Student: The target is 6-carboxy-5,6,7,8-tetrahydropterin synthase, with this sequence: MKLQAIRLHDFSMGHRVIGEGPDNKCAHLHGHNYRVIFYCESEQESDTDNSSGYVVNLSIVKEKLCMWVEDNYDHRMMIWDKDPILSKLQELEPDHIVSVPFKPSTENIAHHLLTVVGPLQLAGTGARLTKVEIIETMKCSSIAEI

The starting binder is an antibody Fv, with each chain numbered sequentially: VH: DVQLQESGPSLVKPSQTLSLTCSVTGDSITRHAWSWIRKFPGNRLEYMGYVLNDEFIYYNPSLKSRISITRDTSKNQYYLDLNSVTTEDTATYYCANFRLGYWGQGTLVTVSA VL: DIVLTQSPATLSVTPGNSVSLSCRASQSKKGTFHWYQQKSHESPRLLIKYASTRESGIPSRFRGRGRGTRFRLSINSVETEDFGMYFCQQRNIFSSTFGGGTKLEIK

Where do they meet?

Tutor: Mainly on a helical stretch of the target. Heavy Tyr50, Leu52 and Phe98 and light Ile93 surround target Leu120, and the site extends to His112, Val116, Val117, Trp68, Lys64 and the loop residue Ala123. All structures and binding effects here are computed, not measured. Each design is built on and compared with the baseline, the best design so far.

Student: What does heavy Phe98Arg do? The phenylalanine in CDR-H3 rests against target Leu120.

Tutor: Predicted affinity falls sharply, and the complex cannot be modelled reliably. A charged side chain is probably a poor partner for leucine's hydrocarbon surface.

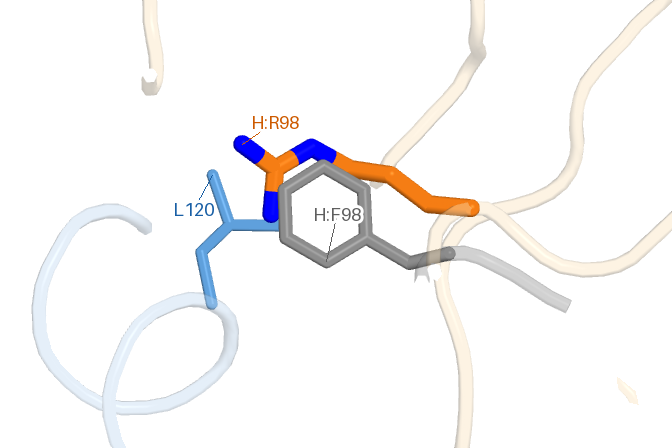
Heavy Phe98Arg beside target Leu120, with the old side chain gray, the new one orange and target residues blue. Dashes in these pictures mark polar contacts in a single prediction; the text counts only contacts that most of the models share.

Student: And heavy Ala33Gln/Phe98Ile? Ala33, in CDR-H1, only grazes the Leu120 that Phe98 contacts.

Tutor: The pair is predicted to be strongly deleterious, leaving no dependable binding mode. Glutamine may crowd the site, or isoleucine may cover less than the ring does; their effects cannot be separated.

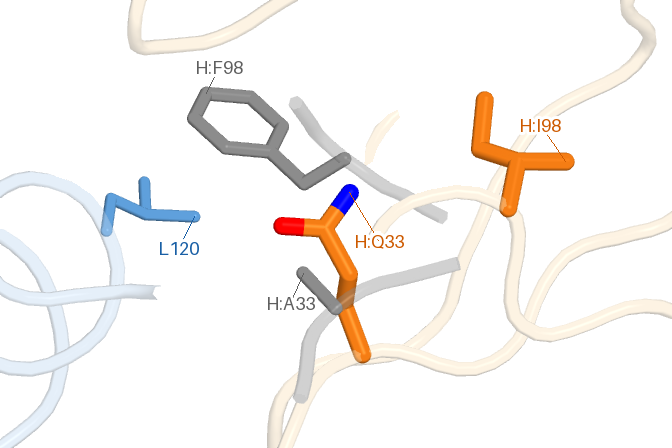
Heavy Ala33Gln/Phe98Ile near target Leu120.

Student: Light Ile93, in CDR-L3, touches target Trp68, Val117 and Leu120. What happens with Ile93Ala?

Tutor: Predicted affinity is much lower, and the antibody's placement becomes uncertain. A methyl group is presumably too short to bridge those hydrophobic residues.

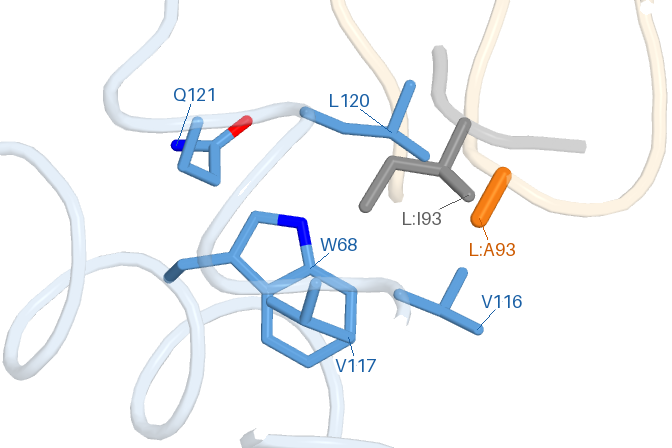
Light Ile93Ala with target Trp68, Val116, Val117, Leu120 and Gln121.

Student: What about heavy Phe98His, putting a different ring against target Leu120?

Tutor: The predicted effect is strongly negative, with no trustworthy arrangement of the complex. Histidine is smaller and more polar, so aromaticity alone seems insufficient here.

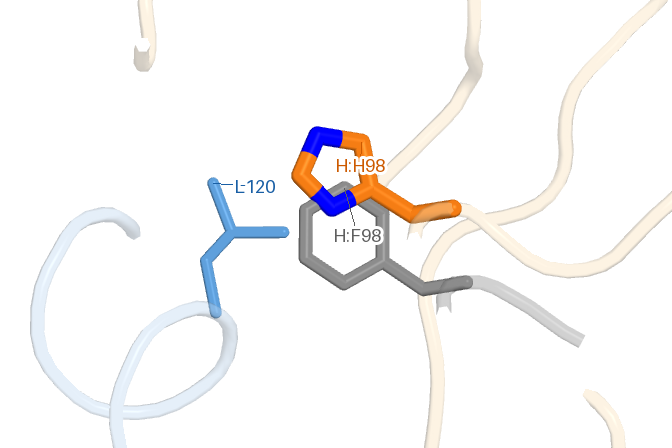
Heavy Phe98His beside target Leu120.

Student: How about heavy Ala33Arg, at that marginal contact with target Leu120?

Tutor: Predicted affinity drops steeply, and no convincing complex emerges. There may be little room here for a long polar side chain, which would also fit the glutamine design.

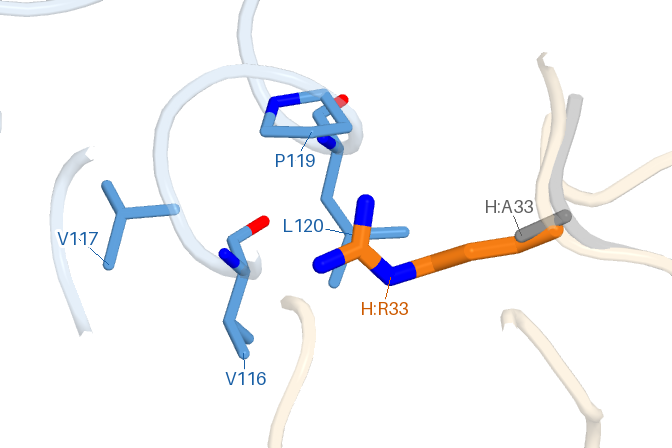
Heavy Ala33Arg laid onto the baseline's pose, with target Val116, Val117, Pro119 and Leu120.

Student: Its neighbour, heavy His32, has no consistent target contact. What does His32Asp do?

Tutor: It is predicted to be beneficial, and this design becomes the baseline. Asp32 brushes target Ala123, while heavy Arg99 gains a hydrogen bond to the Ala123 backbone. The benefit may be indirect, with the acid helping to position the arginine.

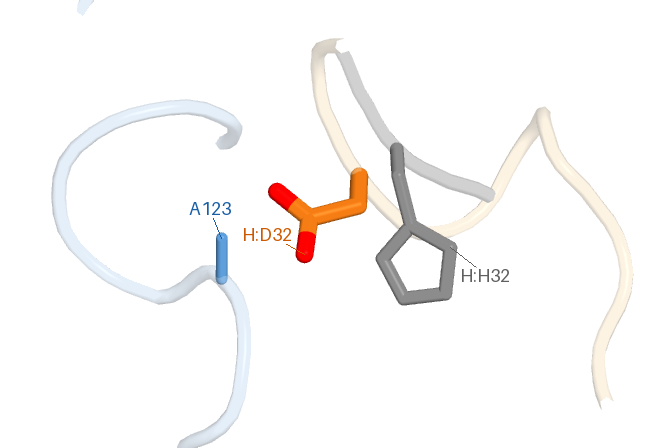
Heavy His32Asp near target Ala123.

Student: Heavy Arg99, in CDR-H3, now hydrogen-bonds to the backbone of target Leu120, Gln121 and Ala123, close to the likewise positive Lys64. What about Arg99Lys?

Tutor: Predicted affinity rises, so Lys99 joins Asp32 in the baseline. Lysine keeps the Gln121 and Ala123 bonds, loses the one to Leu120, and remains near Lys64. Those contacts do not explain the gain, though a compact ammonium group may fit the backbone carbonyls more easily.

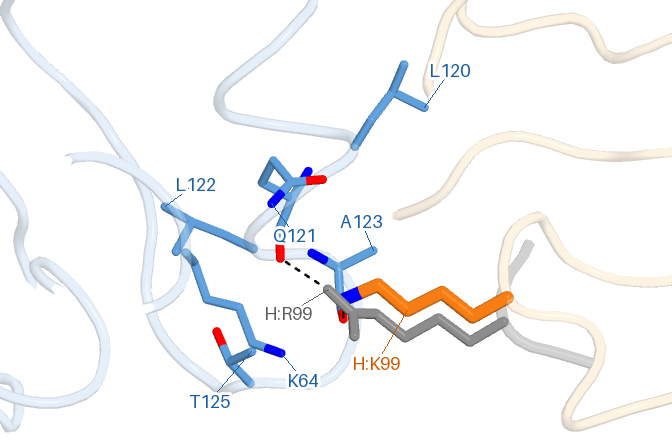
Heavy Arg99Lys with target Lys64, Leu120, Gln121, Leu122, Ala123 and Thr125.

Student: In CDR-H2, heavy Tyr50 lies against target Leu120. How does Tyr50Arg fare?

Tutor: It is predicted to be highly deleterious, and the docking becomes unreliable. The likely cost is trading a broad ring for a flexible, charged group beside the leucine.

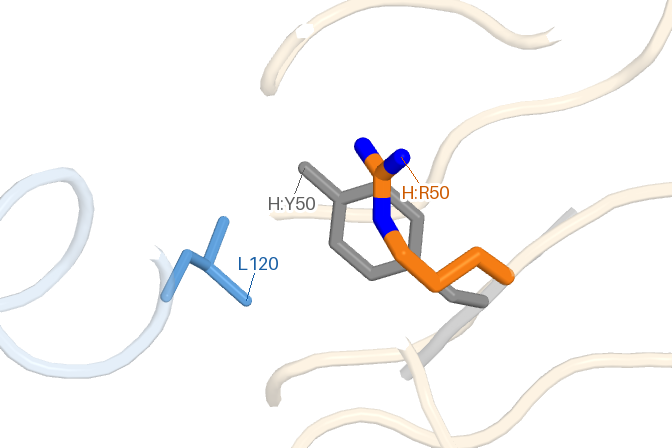
Heavy Tyr50Arg beside target Leu120.

Student: What if heavy Asp32, with its light touch on target Ala123, is replaced in Asp32Ile?

Tutor: Predicted affinity is far lower. Ile32 makes no lasting target contact, and hydrogen bonds disappear elsewhere: heavy Lys99 to the target Gln121 backbone, and light Tyr50 to target Lys64. This suggests that aspartate supports the surrounding polar network in a way that a branched hydrophobe cannot.

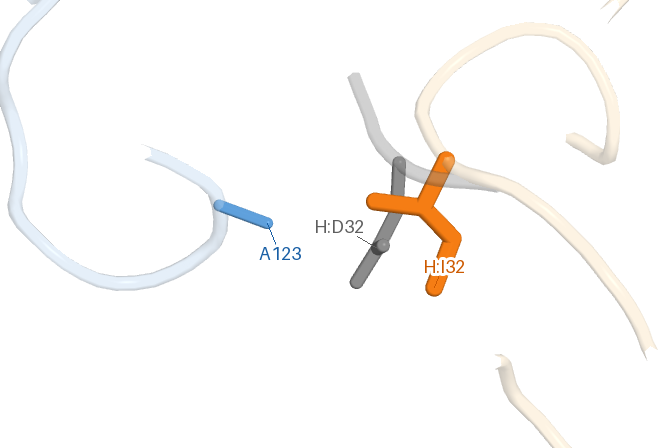
Heavy Asp32Ile near target Ala123.

Student: Heavy Leu52, in CDR-H2, contacts target Val116 and Leu120. What comes of Leu52Phe?

Tutor: The predicted effect is negative, so leucine stays. Phe52 keeps both contacts and adds target Pro119. Heavy Phe56 also reaches target Pro101, and light Asn92 hydrogen-bonds to target Trp68 and Asn72. These additions do not account for the decline; perhaps the larger ring shifts the antibody into a poorer overall fit.

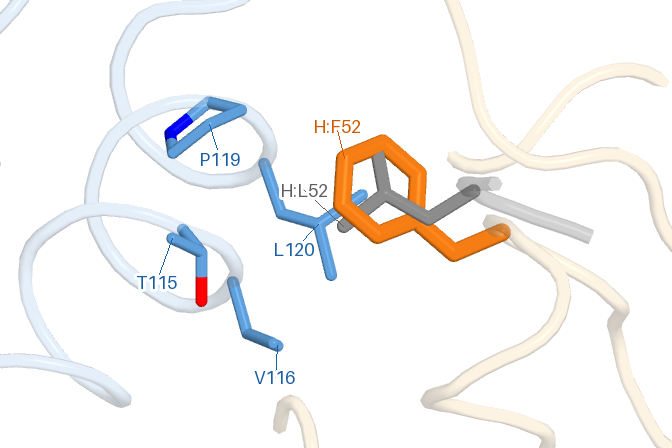
Heavy Leu52Phe with target Thr115, Val116, Pro119 and Leu120.

Student: What about heavy Phe56Asp/light Phe94Lys? The heavy ring sits against target His112 and Val116, while the light one now just skims His112.

Tutor: Predicted affinity falls a long way, and no credible placement remains. Charges probably cannot substitute for the rings' nonpolar cover. Phe56 has the fuller contact, but neither replacement is isolated.

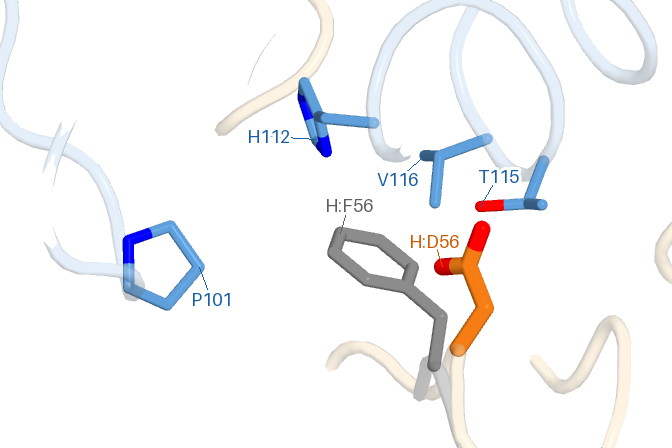
Heavy Phe56Asp laid onto the baseline's pose, with target Pro101, His112, Thr115 and Val116.

Student: And heavy Asp54Glu/Phe98Tyr? Asp54, in CDR-H2, has no regular target contact, and Phe98 still meets Leu120.

Tutor: Predicted affinity is higher, and both replacements enter the baseline. Glu54 likewise makes no regular contact, while Tyr98 preserves the packing against Leu120, plausibly because it retains the six-membered ring. The contacts reveal no cause for the gain, and neither replacement can take the credit alone.

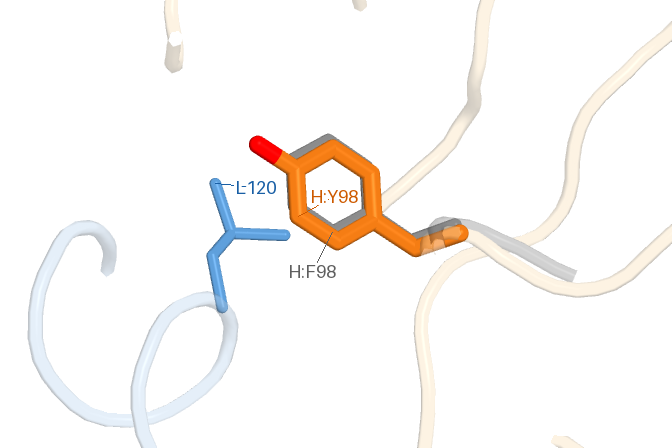
Heavy Phe98Tyr beside target Leu120.

Student: What does heavy Tyr98Ala/Lys99Asp do? These residues supply that Leu120 contact and the bonds to the target's Gln121 and Ala123 backbone.

Tutor: The combination is predicted to be severely deleterious, with the binding mode unresolved. Alanine lacks the ring, and aspartate cannot donate hydrogen bonds to carbonyls. Either loss could outweigh any relief from repulsion by target Lys64.

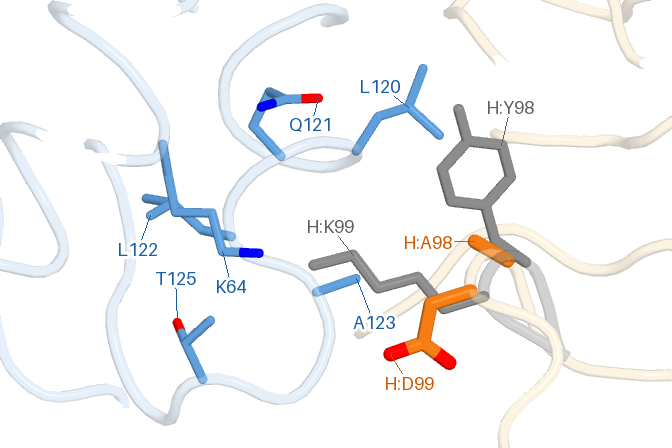
Heavy Tyr98Ala/Lys99Asp with target Lys64, Leu120, Gln121, Leu122, Ala123 and Thr125.

Student: How about heavy Tyr50Glu/Leu52Gly? Both original residues touch target Leu120, and Leu52 also touches Val116.

Tutor: The predicted effect is heavily negative, and the modelled complex is too uncertain to interpret. Together, an added charge and a missing side chain probably dismantle this hydrophobic wall, though their shares are unknown.

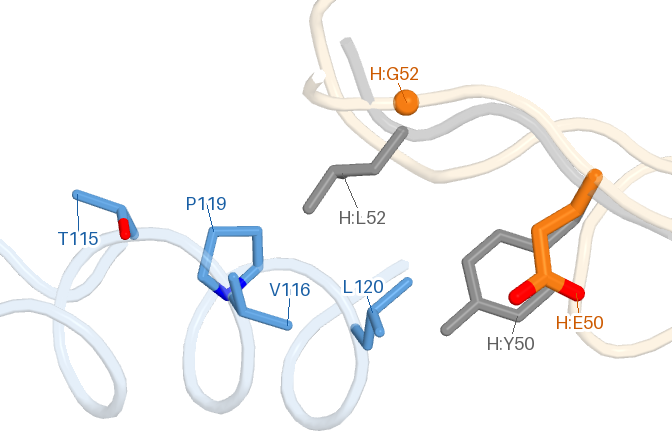
Heavy Tyr50Glu/Leu52Gly laid onto the baseline's pose, with target Thr115, Val116, Pro119 and Leu120.

Student: Heavy Gly101, in CDR-H3, makes no stable target contact. What happens with Gly101Asp?

Tutor: It is predicted to be about neutral, and the baseline keeps glycine. Aspartate finds no stable target partner either, so it probably lies too far away to matter.

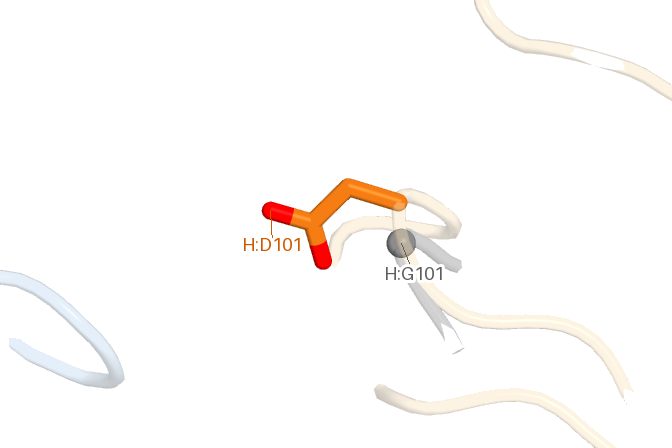
Heavy Gly101Asp, with no target residue near enough to be drawn.

Student: And heavy Leu52Asp, at the contact with target Val116 and Leu120?

Tutor: Predicted affinity is much lower, without a reliable bound arrangement. Aspartate is branched like leucine, but burying its charge against hydrocarbon is likely costly. Given the phenylalanine result, both size and hydrophobicity appear to matter.

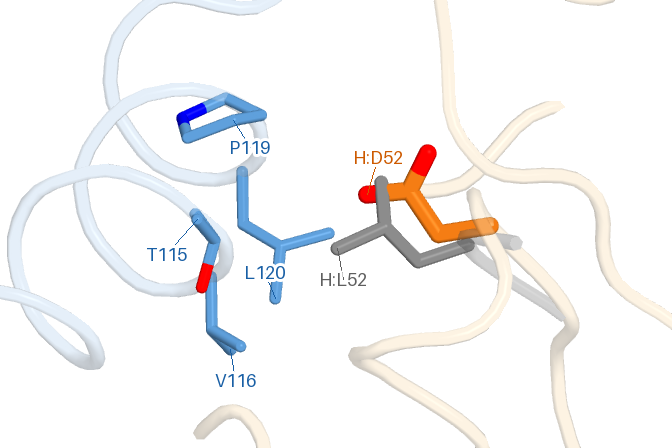
Heavy Leu52Asp laid onto the baseline's pose, with target Thr115, Val116, Pro119 and Leu120.

Student: What about heavy Tyr98Gly, where the tyrosine rests on target Leu120?

Tutor: Predicted affinity falls markedly. Gly98 has no persistent target contact, and light Ile93 loses its contact with target Val117. The ring seems to help seat the wider interface, although glycine may also loosen the loop.

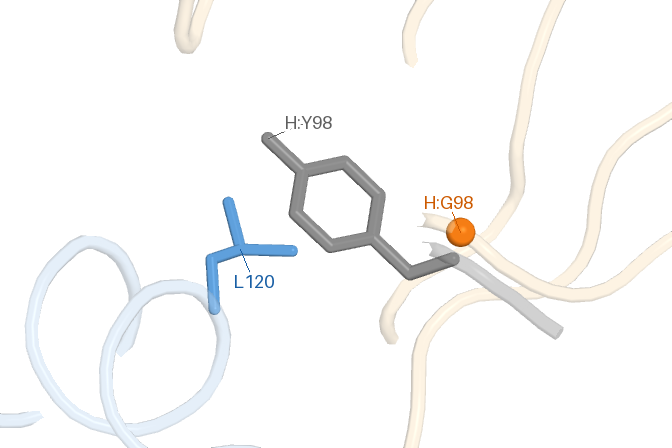
Heavy Tyr98Gly beside target Leu120.

Student: Which design is best overall?

Tutor: The one carrying heavy His32Asp/Asp54Glu/Phe98Tyr/Arg99Lys. Its predicted affinity is far higher than the starting design's, though confidence in its interface is only moderate. Its sequence is: VH: DVQLQESGPSLVKPSQTLSLTCSVTGDSITRDAWSWIRKFPGNRLEYMGYVLNEEFIYYNPSLKSRISITRDTSKNQYYLDLNSVTTEDTATYYCANYKLGYWGQGTLVTVSA VL: DIVLTQSPATLSVTPGNSVSLSCRASQSKKGTFHWYQQKSHESPRLLIKYASTRESGIPSRFRGRGRGTRFRLSINSVETEDFGMYFCQQRNIFSSTFGGGTKLEIK

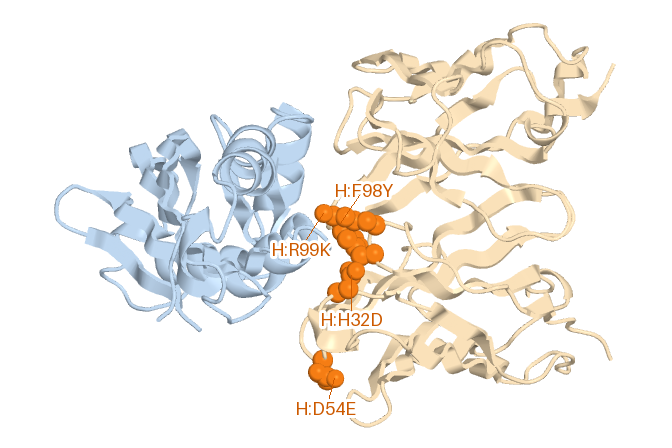
The final complex, with the target pale blue, the binder pale orange and side chains that differ from the start as orange spheres.

Student: So what does this target want from a binder?

Tutor: The predictions favor a snug hydrophobic enclosure around target Leu120. That means tyrosine or phenylalanine at heavy 98, the tyrosine ring at heavy 50, leucine at heavy 52 reaching target Val116, and isoleucine at light 93 reaching target Trp68 and Val117. Heavy Phe56 extends the cover to target His112, and heavy 33 seems best left small.

At the polar edge, they favor lysine at heavy 99, bonding to the target's Gln121 and Ala123 backbone, with aspartate at heavy 32. The final model also has a hydrogen bond from light Tyr50 to target Lys64 and a salt bridge from heavy Arg31 to target Glu43, neither probed by a replacement at those positions.

They disfavor charges around target Leu120, trimming the side chains that enclose it, and isoleucine at heavy 32. Enlarging heavy 52 to phenylalanine also lowers predicted affinity, even though it adds contacts.